The starting design is a 63-residue minibinder aimed at a head-tail connector protein from Nonomuraea.

Target sequence: MPIVSLAKAKEHLNIDVADYDAELTGYLGAATEVVEHYVGAVEPRSLTERYSGVGTAELILRHPPVQAVTAVVENGTALAAADYSLSDAGVLVRMAGQRPHVWPYGRNNITVDYTAGRASVLDNFVLAGLIIIGHLWETQRGSGGSPLPGGSNDNMLFTPNFSFAIPRRAVELLQTSRIPGV

Starting binder: DDYFRYLSYAQLLQIYKLLKKNPRKEYRYEYYDDDDGYYYRLYFYLDKYGRLRVRVRYDDDDQ

Here is the predicted structure of the unmutated complex.
Amino acid sequence: MPIVSLAKAKEHLNIDVADYDAELTGYLGAATEVVEHYVGAVEPRSLTERYSGVGTAELILRHPPVQAVTAVVENGTALAAADYSLSDAGVLVRMAGQRPHVWPYGRNNITVDYTAGRASVLDNFVLAGLIIIGHLWETQRGSGGSPLPGGSNDNMLFTPNFSFAIPRRAVELLQTSRIPGV
Amino acid sequence: DDYFRYLSYAQLLQIYKLLKKNPRKEYRYEYYDDDDGYYYRLYFYLDKYGRLRVRVRYDDDDQ
Repeated sequence: MPIVSLAKAKEHLNIDVADYDAELTGYLGAATEVVEHYVGAVEPRSLTERYSGVGTAELILRHPPVQAVTAVVENGTALAAADYSLSDAGVLVRMAGQRPHVWPYGRNNITVDYTAGRASVLDNFVLAGLIIIGHLWETQRGSGGSPLPGGSNDNMLFTPNFSFAIPRRAVELLQTSRIPGV
Repeated sequence: DDYFRYLSYAQLLQIYKLLKKNPRKEYRYEYYDDDDGYYYRLYFYLDKYGRLRVRVRYDDDDQ
């Protein structure tokens, strides 16, 4: 389920016809990806992913927030539940009994089955999604003069991981915690 | 620093929170880039001003 329903997006854009449903569905996906980049998984899902051990005790999974870890396989051996733990911050920690331990060095040698997502989505995340969808809608219609990079770069954010500009106002709604240096 | 090439903001926030609890530690991570086929060893740390930084080592052992 995207961050914003198709019906909600159409209501936001004052679109009463079905002619643009496929286009809008594409924008819903793009907006959801932007939101999830900043706040983590909003669509609940079960994941199986491989990681490389680098000799640390902590392993940050690719799709926070992590709801539950259901299985861990290390170098082909299924770990018992006591051999790892999920911290309050959602970090997967290697354990040996009650002692700290490290994930062994290896390439793609740790397989983790886990569930990601959240029970509810904050209203400001929904609002950010709507802002992004509106921007994509307006840009496709040639309304790019005011919000385009040629106008004011302070109103838009370009990052290498997205193929389109993101309104800074939307990013501000999503950055509820700042990371100094980033 | 090209943080978003390697990790999402959400993942970086988890690293930052981890390092705040142990600010003299370094978090190591291996990133595989599907586009160029190379592995990158990343070393995340907090500088003396508490800012998140990354040092990148190229790893050509991708076979």

The binder's second helix lies across the target, with Y9 against target H37, Y38 and the stretch from Q175 to V182. Its first strand runs past target S52, T56, E58 and I60, while its third meets target I179 to V182. All structures and effects on binding described here are computed, with no experiment behind them.

Each round alters the current lead, the best binder so far, and changed positions always belong to the binder.

## Round 1: position 43

What comes of changing Y to F at position 43, a second-strand residue with no steady target contact?

Predicted affinity holds level, and the change is dropped. F43 makes no steady contact either, so the missing hydroxyl probably has no role at the interface.

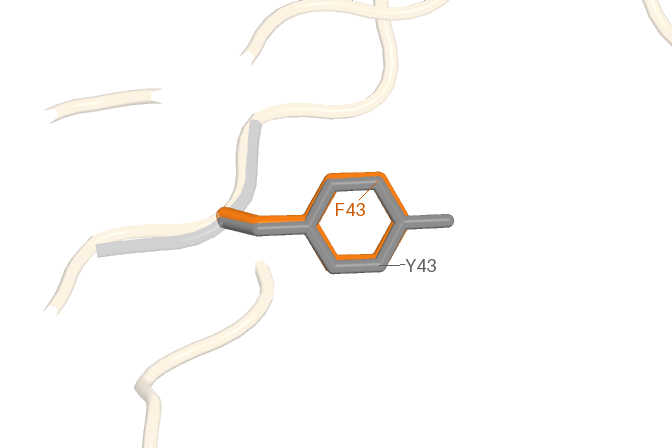
Y to F at position 43, with the old side chain gray and the new one orange; target residues, blue in these close-ups, are too distant to appear. Dashes in these pictures mark polar contacts in a single prediction; the text follows the consensus of the predictions, so the two can differ.

## Round 2: position 4

In the first helix, F4 rests against target H37, T159 and V182. How does F to W at position 4 fare?

The two designs perform alike in silico, so F4 stays. Tryptophan retains only V182, suggesting that the other contacts contribute little.

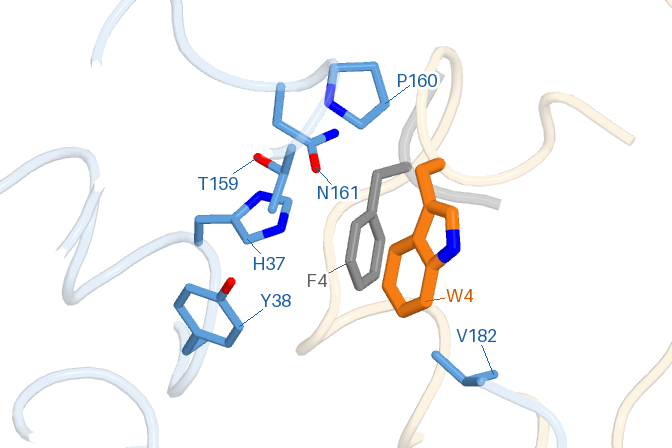
F to W at position 4, near target H37, T159 and V182.

## Round 3: position 30

On the first strand, E30 hydrogen-bonds to target S52 and forms a salt bridge with target R107. What does E to L at position 30 do?

Predicted affinity rises, making this the current lead. Leucine gives up both polar bonds but still touches S52. Elsewhere, binder R5 gains target P160 and N161 as Y3 and F4 lose contacts. The glutamate's bonds may not have repaid the cost of stripping water from its charge.

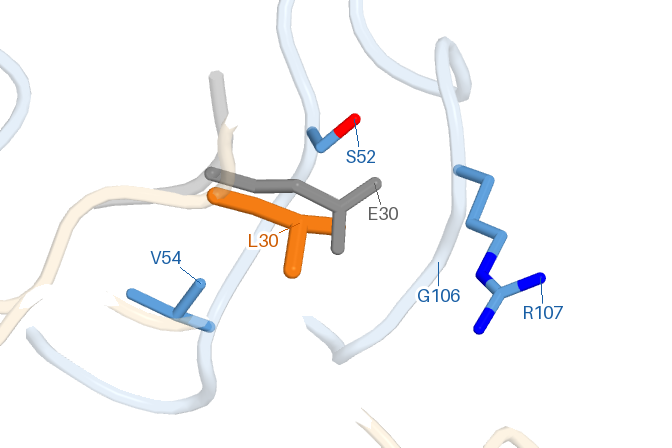
E to L at position 30, beside target S52, V54 and R107.

## Round 4: positions 11 and 16

In the second helix, Q11 touches target R62, and Y16 lies on target I179 and P180. What follows from Q to D at position 11 with Y to F at position 16?

Predicted affinity falls sharply, and both changes are discarded. The binder can no longer be placed reliably, so there are no contacts to explain the loss. Aspartate tends to destabilize helices, but either change could be responsible.

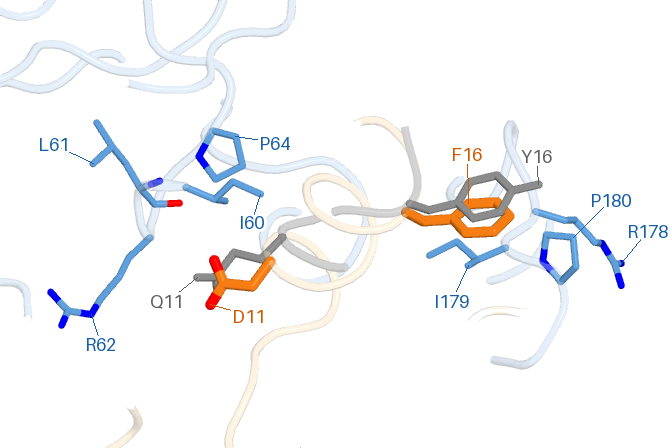
Q to D at position 11 and Y to F at position 16, overlaid near target R62, I179 and P180.

## Round 5: positions 5 and 41

Binder R5 touches target P160 and bonds through backbone to N161, while R41 grazes target Y105. Do R to Q at position 5 and R to Y at position 41 matter?

The predicted effect is neutral, and neither is kept. Q5 preserves both contacts, which apparently need no positive charge. Y41 settles against target V54 and Y105 without evident benefit.

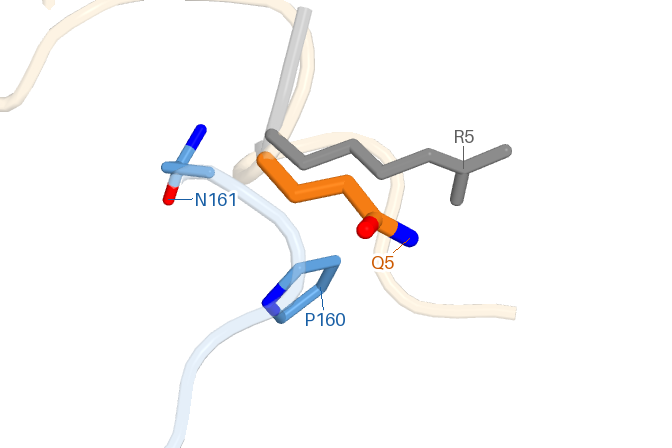
R to Q at position 5, beside target P160 and N161.

## Round 6: positions 12 and 28

Binder L12 brushes target I179 and V182, and R28 rests on target V54 and T56. What about L to M at position 12 with R to I at position 28?

Predicted affinity hardly moves, leaving the current lead in place. M12 sits against V182, while I28 keeps only V54, so small gains and losses may cancel.

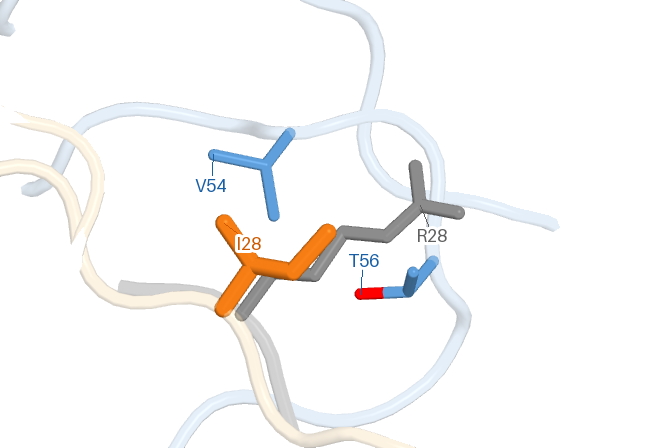
R to I at position 28, near target V54 and T56.

## Round 7: positions 9 and 52

Binder Y9 nestles among target H37, Y38, Q175, I179 and V182, hydrogen-bonding to the backbone of S177 and I179. Binder L52 touches target I179 and V182 and pairs backbones with P180. How do Y to F at position 9 and L to M at position 52 compare?

They match the current lead in silico and are not adopted. F9 loses the hydroxyl's bonds and V182 but keeps its other contacts, and M52 reproduces leucine's. The ring at position 9 seems to matter more than its hydroxyl.

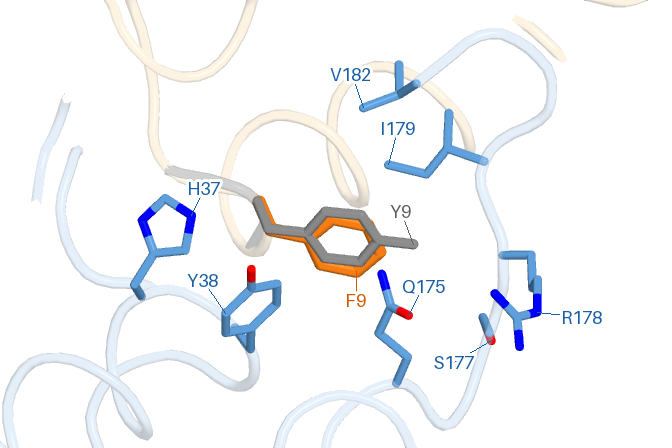
Y to F at position 9, among target H37, Y38, Q175 and I179.

## Round 8: positions 11 and 18

Along the second helix, Q11 meets target R62 and L18 meets target E58. What happens with Q to Y at position 11 and L to F at position 18?

The pair outperforms the current lead in silico and replaces it. Y11 lies along target I60, L61 and R62 and hydrogen-bonds to the I60 backbone. F18 covers E58 and I60, while binder Q14 and I15 lose I60. The rings plausibly shield this partly nonpolar patch better, though neither is tested alone.

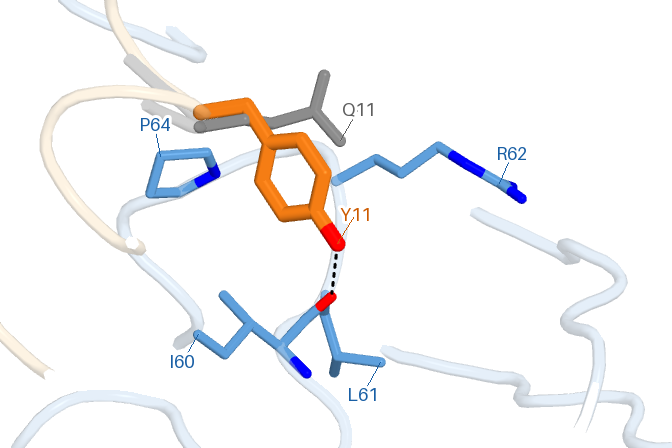
Q to Y at position 11, beside target I60, L61 and R62.

## Round 9: positions 9 and 10

Binder Y9 fills its site around target Y38 and I179, and A10 touches target V39. Both bond to the target H37 backbone. Where do Y to L at position 9 and A to R at position 10 take the design?

The predicted effect is strongly negative, so neither survives. L9 has no steady contact, while R10 touches target G40 and bonds to the E36 and H37 backbone. Losing the ring is a likely cause, although the long arginine may also displace the helix.

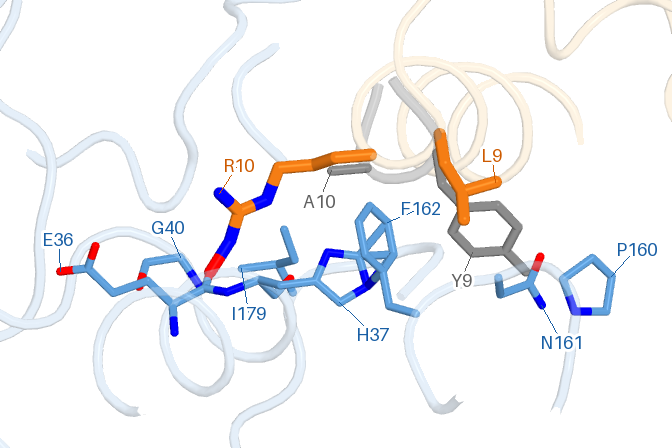
Y to L at position 9 and A to R at position 10, overlaid near target E36, H37, G40 and I179.

## Round 10: positions 10 and 11

Binder A10 sits by target H37 and V39, and Y11 spans target I60 to R62. What is the effect of A to F at position 10 with Y to W at position 11?

Predicted affinity falls, and the pair is set aside. F10 adds target G40, P64 and P65, while W11 bonds to the I60 and L61 backbone and touches R62 and P64. These contacts do not explain the decline, though neighboring bulky rings may crowd the site.

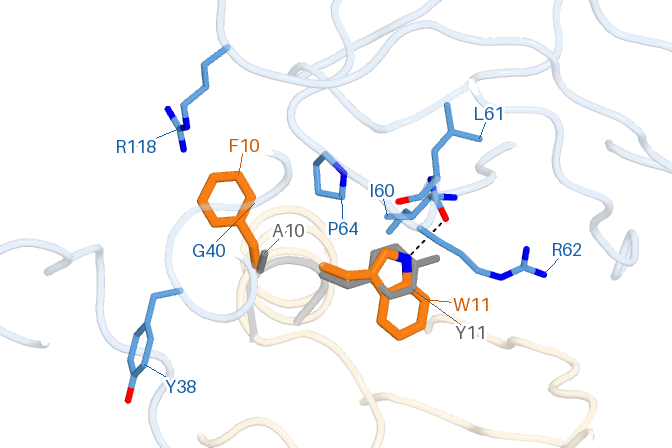
A to F at position 10 and Y to W at position 11, near target G40, I60, R62 and P64.

## Round 11: positions 28 and 41

Binder R28 now touches target V54, and R41 has no steady partner. Does R to V at position 28 with R to Y at position 41 make a difference?

Predicted affinity is essentially unchanged, so both arginines remain. V28 keeps V54, and Y41 only skims target V54 and Y105. Neither charge appears necessary.

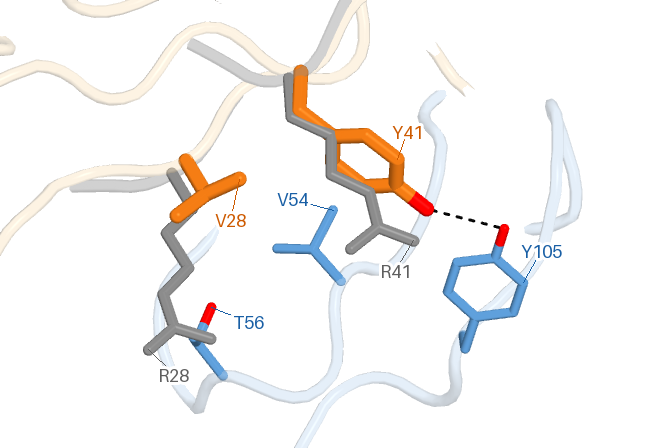
R to V at position 28 and R to Y at position 41, near target V54, T56 and Y105.

## Round 12: positions 28 and 30

Binder R28 leans on target V54, and L30 on target S52. How does the strand respond to R to P at position 28 and L to A at position 30?

The variant ties in silico and is not kept. P28 touches V54 and T56, and A30 still reaches S52. This hints that round 3 owes more to removing glutamate than to leucine's size.

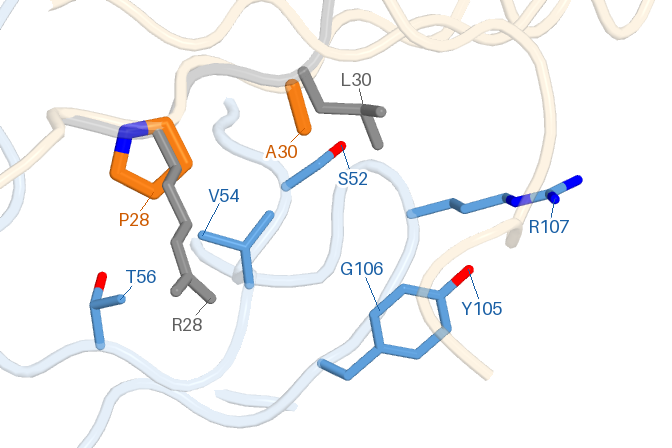
R to P at position 28 and L to A at position 30, near target S52, V54 and T56.

## Round 13: positions 28 and 29

Beside binder R28, on target V54, Y29 hydrogen-bonds to target R62. What results from R to I at position 28 and Y to E at position 29?

This design underperforms in silico and is dropped. The binder shifts, bringing I28 to target I60 and E29 to V54, and binder Y11 and Y27 lose their bonds to the I60 backbone. Since I28 was tolerated in round 6, suspicion falls on a charge placed against nonpolar valine.

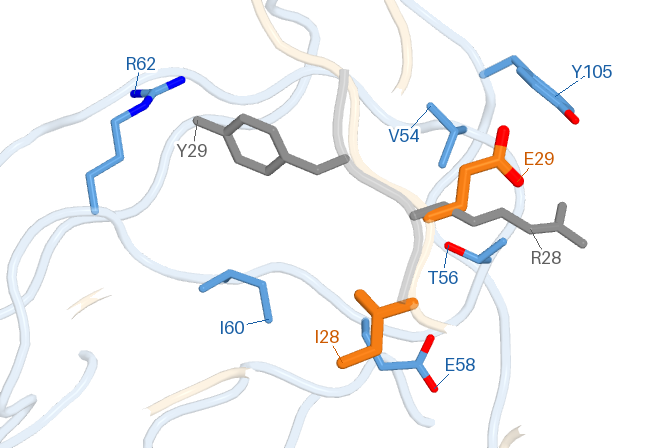
R to I at position 28 and Y to E at position 29, near target V54, I60 and R62.

## Round 14: positions 29 and 39

Binder Y29 bonds to target R62, and Y39 on the second strand lies against target R107. What do Y to I at position 29 and Y to W at position 39 bring?

The predicted effect is positive, and both join the current lead. I29 loses R62 and just grazes target V54, and W39 stays on R107. Binder R28 gains a bond to the V54 backbone and L30 reaches V54, although Y11 loses its bond to target I60. A broader ring against arginine may help, as may a closer-fitting strand, but the changes are not separated.

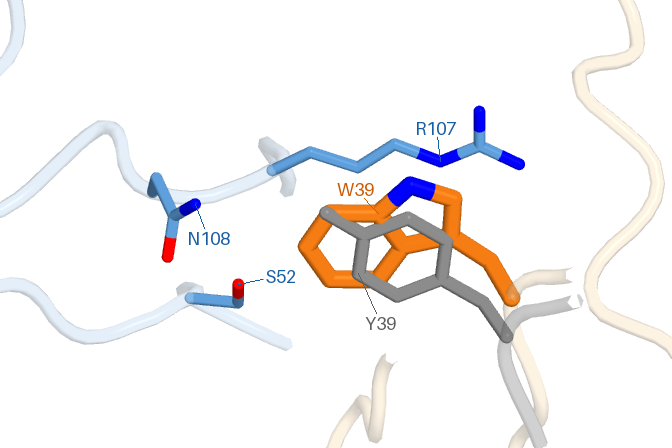
Y to W at position 39, near target S52, R107 and N108.

## Round 15: position 27

On the first strand, Y27 rests on target I60 and hydrogen-bonds to its backbone. How does Y to I at position 27 turn out?

Predicted affinity falls, so tyrosine stays. I27 touches target E58 and I60 but makes no hydrogen bond. Binder F18 also loses I60, and R28 its bond to target V54, suggesting that tyrosine holds this region in position.

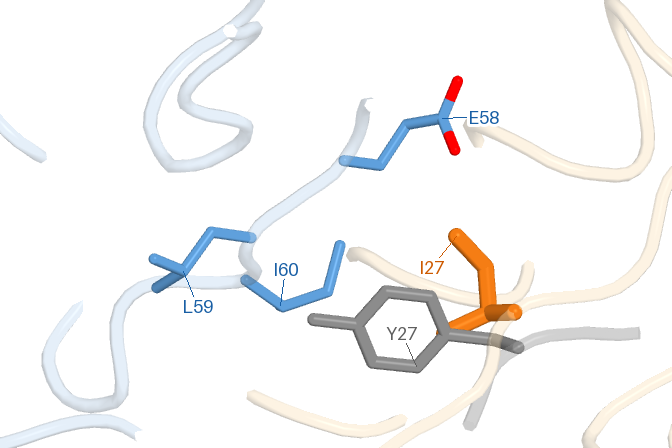
Y to I at position 27, beside target E58, L59 and I60.

## Round 16: position 14

In the second helix, Q14 touches target P64. What does Q to A at position 14 do?

The predicted effect is negligible, and Q14 is retained. Alanine only brushes target I60 and P64, so the longer side chain probably adds little.

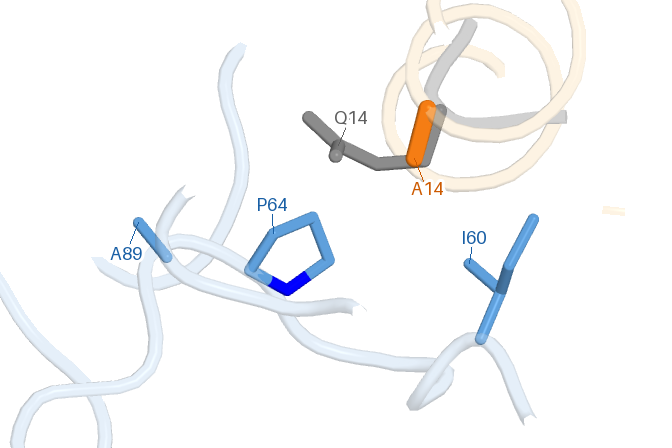
Q to A at position 14, near target I60, P64 and A89.

## The final design and its interface

The best design comes from round 14 and far outperforms the start in silico, with a confidently modelled interface. It carries Y11, F18, I29, L30 and W39.

Final binder: DDYFRYLSYAYLLQIYKFLKKNPRKEYRILYYDDDDGYWYRLYFYLDKYGRLRVRVRYDDDDQ

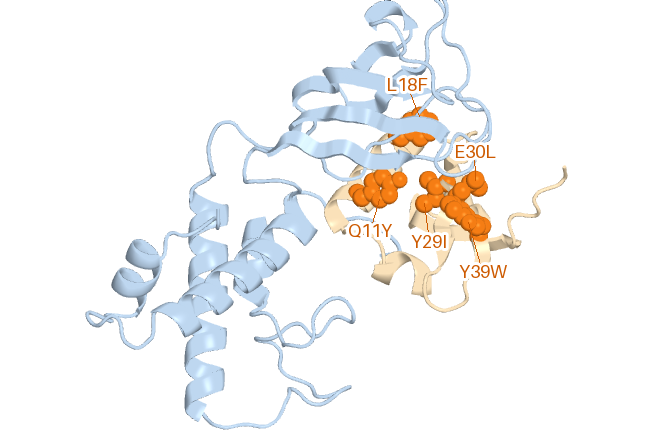
The final complex, with the target pale blue, the binder pale orange and side chains that differ from the start as orange spheres.

The predictions favor an aromatic ring at binder position 9, between target H37, Y38 and I179, next to a small residue at 10. Binder L13, Y16 and L52 cover the adjoining nonpolar stretch around target I179. Around target I60, the predictions favor Y11 and F18 as a pair, plus Y27 with its hydrogen bond to the backbone. Near target S52, V54 and R107, they favor an uncharged, nonpolar residue at binder position 30, and I29 together with W39.

Binder positions 4, 5, 14, 28, 41 and 43 appear tolerant of the changes tried. The predictions argue against glutamate at 30 and isoleucine at 27. They also disfavor the pairs D11 with F16, L9 with R10, F10 with W11, and I28 with E29, though no single member can be blamed with certainty.